The starting design is a nanobody directed at a sulfurtransferase from Bacillaceae.

Target sequence: MFIYTVSAIGAGLLYMLYKRYVPVLGVPCREDFSDQLDSNDILLDIRDYNVASKNPINGSYSIPAAYLLRYMEEIPGKQVHIVASDRLEKNWAIRVLRKKGYRVIGYSLAGCGCQ

Starting nanobody: EVQLVESGGGLVQPGGSLTLSCAASGFTFRVHIMAWYRQAPGKKRELVAGITPIGRTDYMDSVKGRFTISRDNAKNSVYLQMNSLRAEDTAVYYCAATQRYMPEDDEDFYYWGQGTLVTVSS

The two are predicted to dock like this:
Amino acid sequence: MFIYTVSAIGAGLLYMLYKRYVPVLGVPCREDFSDQLDSNDILLDIRDYNVASKNPINGSYSIPAAYLLRYMEEIPGKQVHIVASDRLEKNWAIRVLRKKGYRVIGYSLAGCGCQ
Amino acid sequence: EVQLVESGGGLVQPGGSLTLSCAASGFTFRVHIMAWYRQAPGKKRELVAGITPIGRTDYMDSVKGRFTISRDNAKNSVYLQMNSLRAEDTAVYYCAATQRYMPEDDEDFYYWGQGTLVTVSS
């Protein structure tokens, strides 16, 4: 019993580190996203509402990451470029969107660019 | 530059009908939630109807069954068909837009038109 509990905690920590450091393949970071989007592409802002309201992104549809699983079908297209606050948020959103049949064509990190 | 231009307001008798139009420019219309608000003299501005980018609608209780909101993404336009008009529908009607999903009140709407007056009077 004790050894399985310690192993479960260790596996959870490794998974969190995996999500933090392993990039989601095939999705480029792009800081100049407004010029590269087709008329059918969706600029999706997944930052929290309080962050998004202070620095609104022109042309974006704002659905915070916390609501994305529930309201993903409200996105009026299947190709998206995401704007996220950090890499954990970005990686999670890309995985969730891809699982539901969305094509993520790029991402941006609003606070720190593409470093 | 962002513009929302309402039209179609006027004087109409009780039981009559009007169609309001709102032409949008200067922003990505297809990703915005569009709404009609109204403000009667001496009253707070209130939400009349809203429509999401995918076409889901919501209405205030007093206009359900009488008013219909619609959008045409190709024309960057939103409409309000108002039927069975009553004196209490008299107000200035405003077109509003937000990029925020699930707006909670009028402060969540970023763009506003100038308004069009609807008067229901015999």

Residues are numbered sequentially along each chain, not by an antibody scheme. Every structure and every change in binding described here comes from computation, not experiment.

The nanobody uses all three binding loops. CDR1 meets the target's S39–D41 loop and Y61, while CDR2 rests against target E74 and P76. CDR3 pairs its backbone with the target strand at S62 and reaches the helical residues Y49 and Y71 of the target.

## Mutant 1: Y101M

In CDR3, Y101 lies against target Y61, Y71 and E74, and its backbone hydrogen-bonds to target Y49 and S62. Y101M is classified as roughly neutral for predicted affinity and is not kept. Methionine preserves these contacts and adds target I63, suggesting that a hydrophobic chain can stand in for the aromatic ring.

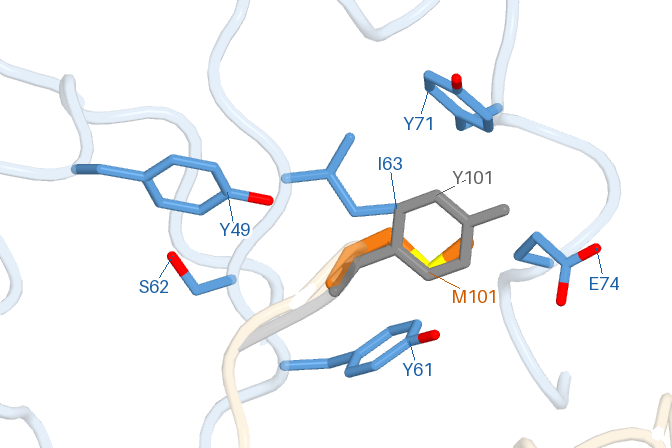
Y101M with target Y49, Y61, S62, I63, Y71 and E74, showing the old side chain in gray, the new in orange and target residues in blue. Only one of the repeated predictions is pictured each time, with dashes for its possible hydrogen bonds; only those that persist from model to model count as bonds in the text.

## Mutant 2: P53G

P53 in CDR2 sits against target Y61 and P76. Relative to the best design so far, P53G greatly reduces predicted binding. The mutant cannot be placed reliably on the target. Glycine probably costs both a packing surface and the stiffness that proline gives the loop.

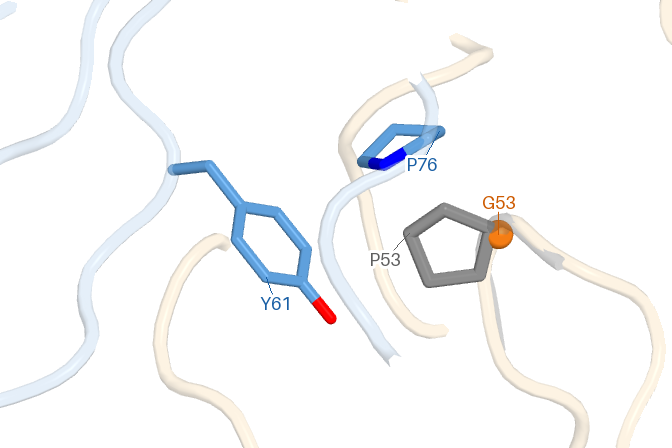
P53G beside target Y61 and P76.

## Mutant 3: R30H

R30 in CDR1 hydrogen-bonds to the target backbone at S39 and D41 and touches target N40. For R30H, predicted affinity declines. The binding arrangement is uncertain, but histidine, shorter and mostly uncharged, may be unable to engage this loop.

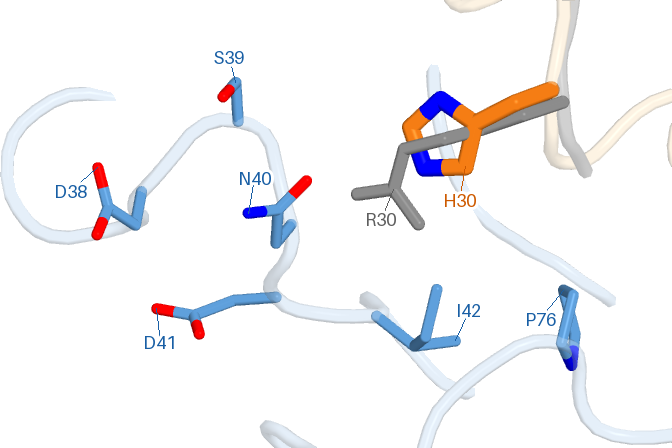
R30H with target D38 through I42, and P76.

## Mutant 4: Q99F

Q99 in CDR3 hydrogen-bonds to the backbone of target I57 and S60 and to the S60 side chain, while pairing backbone to backbone with target S62. Q99F is predicted to be strongly affinity-reducing. No dependable complex emerges. A bulky ring with no hydrogen-bonding groups is likely a poor match for this polar site.

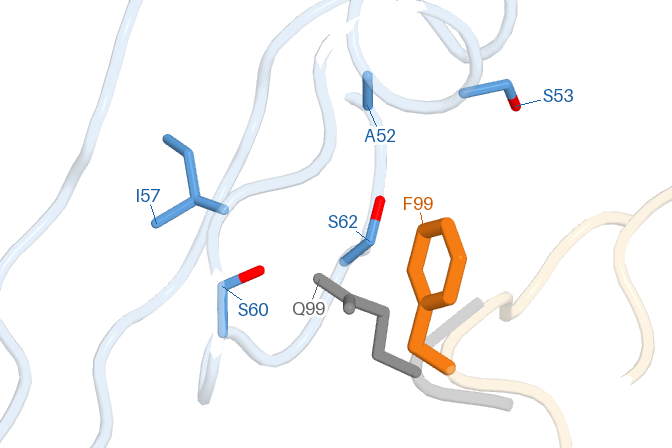
Q99F among target A52, S53, I57, S60 and S62.

## Mutant 5: Y110Q

Y110 in CDR3 only grazes target S53. The predicted effect of Y110Q is to improve binding, and the mutation is carried forward. Glutamine makes no lasting contact with the target, so the contacts do not explain the gain.

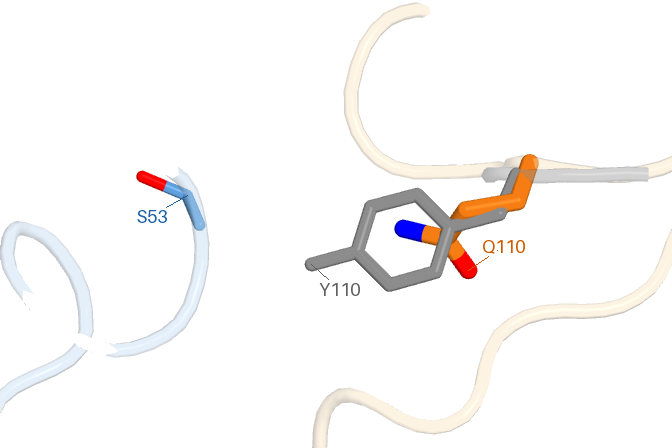
Y110Q with target S53.

## Mutant 6: Q99S

Q99S replaces the binder amide that bonds to target I57 and S60 with a small hydroxyl side chain. Computed affinity falls steeply, and the model finds no convincing placement. Polarity alone seems insufficient here: serine may lack the reach or the bonding geometry of an amide.

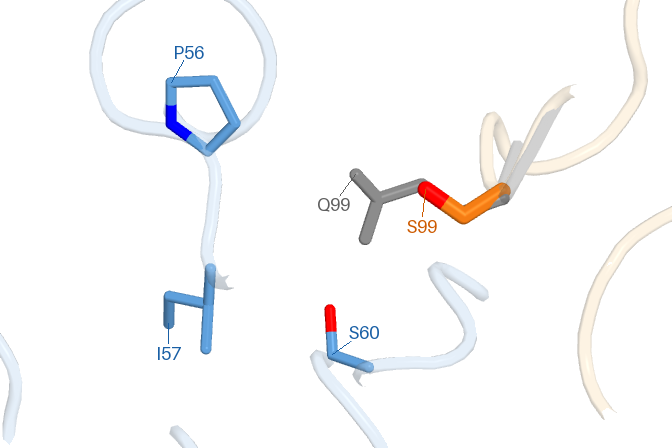
Q99S, overlaid on the earlier design's pose, with target P56, I57 and S60.

## Mutant 7: I54V, Y101L, M102L

Binder I54 touches target E74 and P76, binder Y101 lies among target Y61, Y71 and E74, and binder M102 meets target Y71. Together, I54V, Y101L and M102L are predicted to be affinity-enhancing, and all three join Y110Q in the best design so far.

V54 keeps the same partners. L101 retains the tyrosine's contacts and backbone bonds and adds target I63, while L102 reaches target Y67 as well as Y71. The leucines may fit this tyrosine-rich surface more snugly, but no single mutation can be credited.

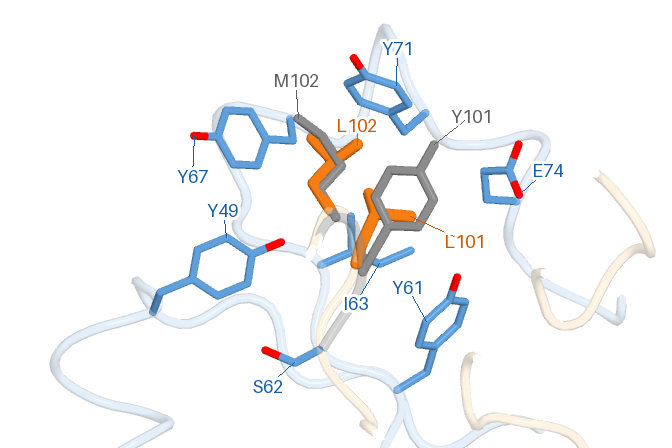
Y101L and M102L with target Y49, Y61, I63, Y67, Y71 and E74.

## Mutant 8: V31T, V54A, R100T

Binder V31 contacts target Y61, binder V54 covers target E74 and P76, and binder R100 leans on target Y49. Combining V31T, V54A and R100T sharply reduces predicted binding and leaves the nanobody's position unresolved. Each mutation removes nonpolar surface, which may loosen packing, though their effects cannot be separated.

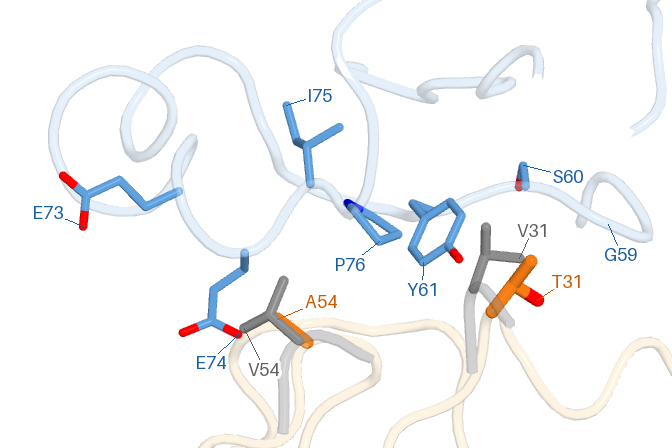
V31T and V54A with target G59 through Y61 and E73 through P76.

## Mutant 9: R100V

R100V puts a short, branched residue in place of the binder arginine resting on target Y49. Predicted affinity declines greatly. Valine still touches Y49, but the neighboring binder residue L101 loses its contact with target Y61. Branching so close to the backbone may shift this stretch of CDR3.

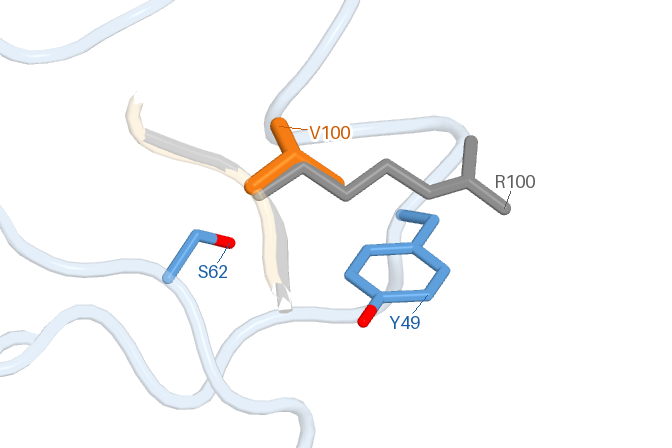
R100V beside target Y49 and S62.

## Mutant 10: L102Y

Binder L102 spans target Y67 and Y71. The prediction classifies L102Y as strongly affinity-reducing. The new ring keeps Y71 but loses Y67, suggesting that a large, flat side chain cannot settle against both as leucine does.

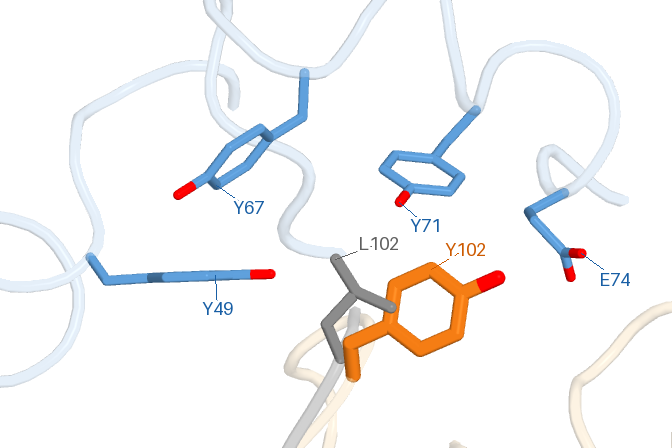
L102Y with target Y49, Y67, Y71 and E74.

## Mutant 11: R30K

Binder R30 holds the target backbone at S39 and D41 and brushes target N40. R30K does essentially nothing to predicted binding, so arginine stays. Lysine bonds to the same backbone positions and touches target I42 instead of N40. Set beside R30H, this suggests that a long, positively charged hydrogen-bond donor is what matters.

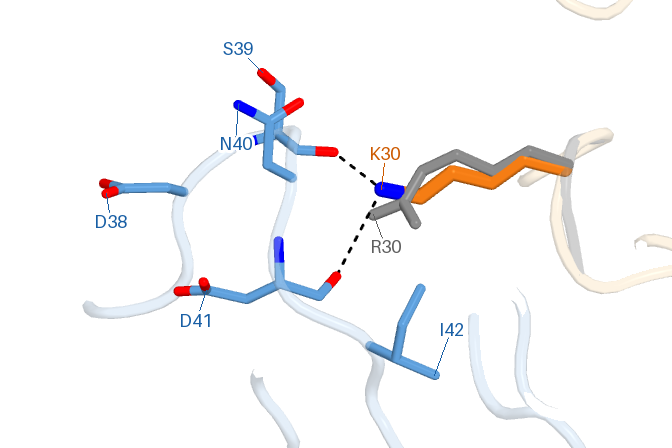
R30K with target D38 through I42.

## Mutant 12: V54K, Q99N, L102S

Binder V54 rests on target E74 and P76, binder Q99 bonds to target I57, S60 and S62, and binder L102 contacts target Y67 and Y71. With V54K, Q99N and L102S, expected affinity drops sharply.

K54 adds a bond to the backbone of target E73 and contact with target I75. N99 keeps only the bonds to the target backbone at S60 and S62. S102 bonds to target Y49 but gives up target Y67. The new polar contacts may not repay the lost packing, although no mutation can be singled out.

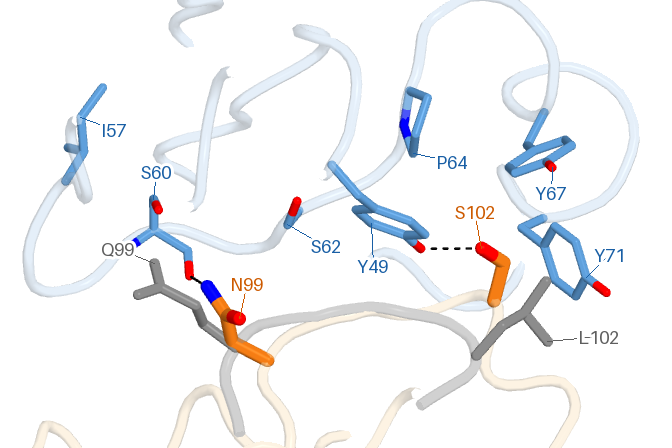
Q99N and L102S with target Y49, I57, S60, S62, Y67 and Y71.

## Mutant 13: V54N

V54N swaps the binder's nonpolar contact with target E74 and P76 for an amide. It is predicted to be affinity-reducing. Asparagine still touches P76 and bonds to the target backbone at E73 and E74, and the backbone of binder L102 gains a bond to target Y49. However, position 54 no longer packs against E74, and binder T52 loses its hydrogen bond to that glutamate. The new bonds apparently fail to offset these losses.

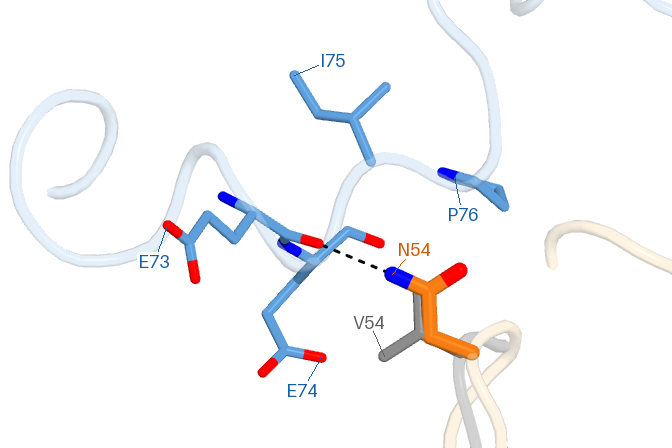
V54N with target E73, E74, I75 and P76.

## Mutant 14: V31T, Q99N, R100I

Binder V31 and R100 touch target Y61 and Y49, respectively, while binder Q99 bonds to target I57, S60 and S62. Against the best design so far, V31T, Q99N and R100I together greatly reduce modelled binding.

T31 and I100 keep their partners, N99 lets go of target I57, and binder L101 loses target Y61. That last loss echoes R100V and makes branching at position 100 a suspect, though this mutant does not isolate it.

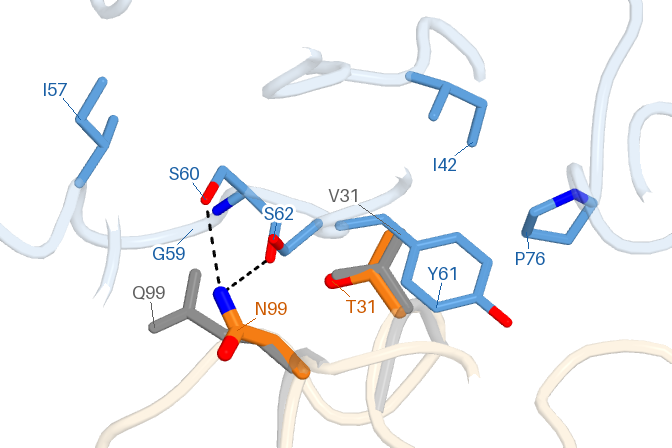
Q99N and V31T with target I42, I57, S60, Y61 and S62.

## Mutant 15: V54N, R56Y, L101K

Binder V54 contacts target E74 and P76, binder R56 forms a salt bridge with E74, and binder L101 nestles among target Y61, I63, Y71 and E74. For the mutant carrying V54N, R56Y and L101K, predicted affinity falls steeply, with no trustworthy structure of the complex. V54N is already unfavorable alone, and removing the salt bridge and placing a charge in a largely hydrophobic site plausibly add to the cost.

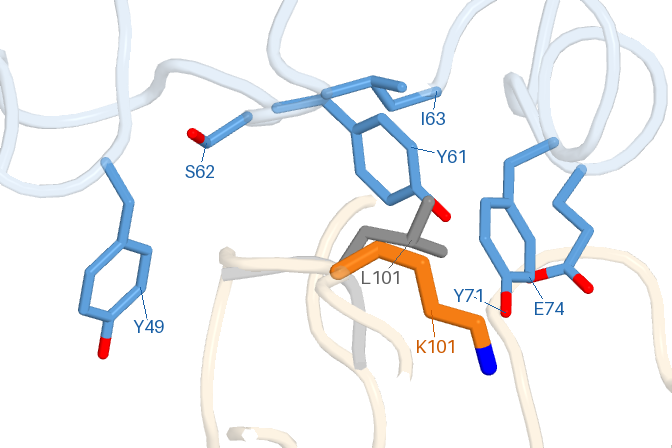
L101K among target Y49, Y61, S62, I63, Y71 and E74.

## Mutant 16: Q99N

Q99N shortens by one carbon the binder side chain that bonds to target I57 and S60. It is predicted to be affinity-enhancing and is carried forward. Asparagine gives up I57 but keeps the bonds to S60 and the backbone pairing with target S62.

Unlike serine or phenylalanine, it retains an amide, and being less flexible than glutamine, it may cost less to hold in place. Mutants 12 and 14 also contain Q99N, showing how companions can mask a useful mutation.

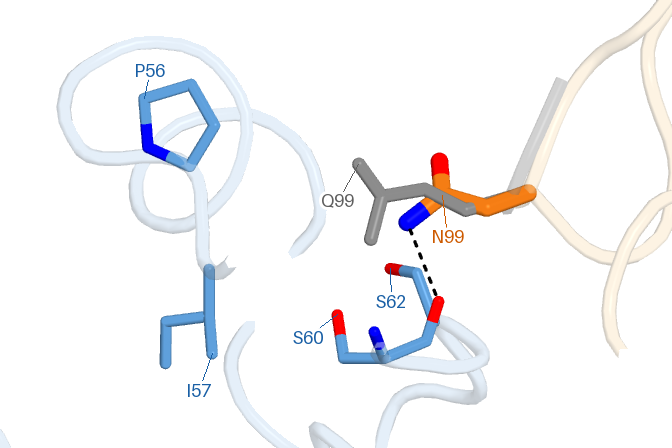
Q99N with target P56, I57, S60 and S62.

## Mutant 17: R100F

Binder R100 lies against target Y49. Relative to the best design so far, R100F reduces predicted binding. Yet phenylalanine touches target A52, S53 and S62 as well as Y49, and the backbone of binder L102 gains a bond to Y49. The contacts do not account for the decline, though arginine's charge or flexibility may matter.

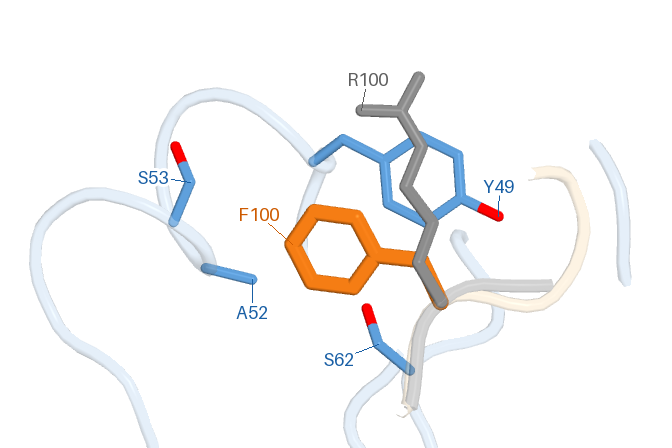
R100F with target Y49, A52, S53 and S62.

## Mutant 18: P53I

The ring of binder P53 meets target Y61 and P76. For P53I, computed affinity declines. Isoleucine keeps both partners, but binder V31 loses contact with target I42. Since glycine fares much worse, position 53 probably contributes both packing, which isoleucine can supply, and a loop shape that depends on proline.

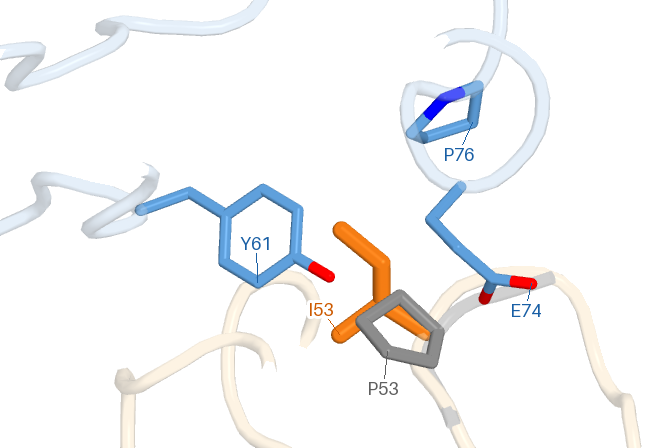
P53I with target Y61, E74 and P76.

## Mutant 19: I33V, R56S, L101A

I33 in CDR1 skims target Y61, binder R56 pairs with target E74, and binder L101 sits among target Y61, I63, Y71 and E74. The combination of I33V, R56S and L101A is predicted to be strongly affinity-reducing, and no clear binding arrangement emerges. Losing the salt bridge and the leucine's bulk is a likely cause, but the individual shares are unknown.

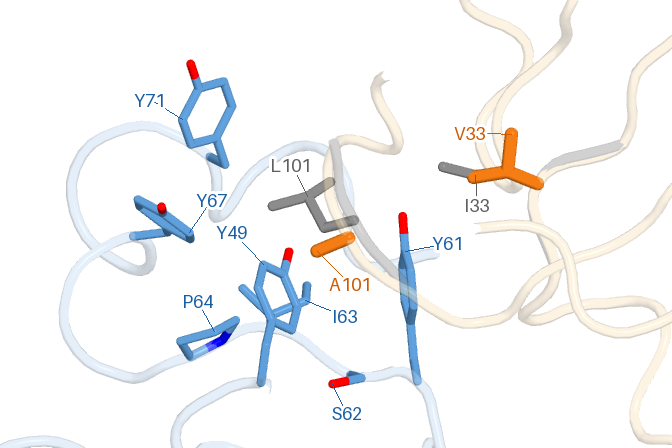
L101A and I33V, overlaid on the earlier design's pose, with target Y49, Y61, I63, Y67 and Y71.

## The resulting design

Mutant 16 is the best overall. It carries I54V, Q99N, Y101L, M102L and Y110Q, has a confidently modelled interface, and is predicted to bind far better than the starting design.

Final nanobody: EVQLVESGGGLVQPGGSLTLSCAASGFTFRVHIMAWYRQAPGKKRELVAGITPVGRTDYMDSVKGRFTISRDNAKNSVYLQMNSLRAEDTAVYYCAATNRLLPEDDEDFQYWGQGTLVTVSS

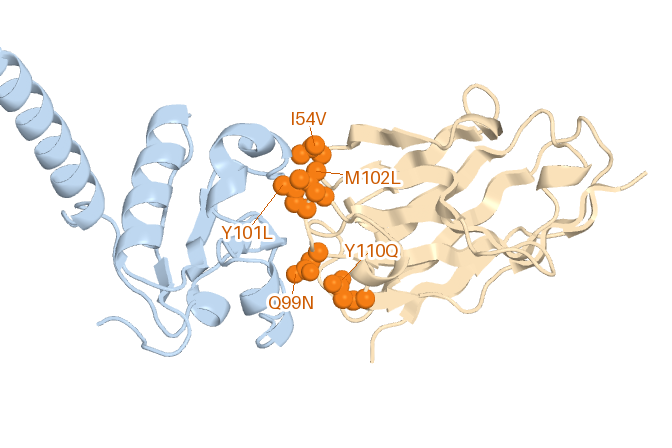
The whole final complex, with the target in pale blue, the binder in pale orange and side chains that differ from the start as orange spheres.

## What this target wants from a binder

The predictions favor a CDR3 whose backbone pairs with target S62 through binder positions 99 and 101. Position 99 does best with a short amide facing target S60, and position 100 with arginine against target Y49. Leucines at 101 and 102 suit the hydrophobic surface of target Y61, I63, Y67 and Y71. At the peripheral binder position 110, glutamine is preferred to tyrosine for reasons that remain unclear.

In CDR2, the favored design has P53 against target Y61 and P76, a compact nonpolar residue at 54, and T52 and R56 bonding to target E74. In CDR1, it has valine at 31 against target I42 and Y61, and arginine or lysine at 30 to reach the target's S39–D41 backbone.

The predictions argue against replacing the binder's P53 or R100, and against histidine at 30, asparagine at 54, serine or phenylalanine at 99, and tyrosine at 102. They also caution against adding hydrogen bonds at the expense of existing packing.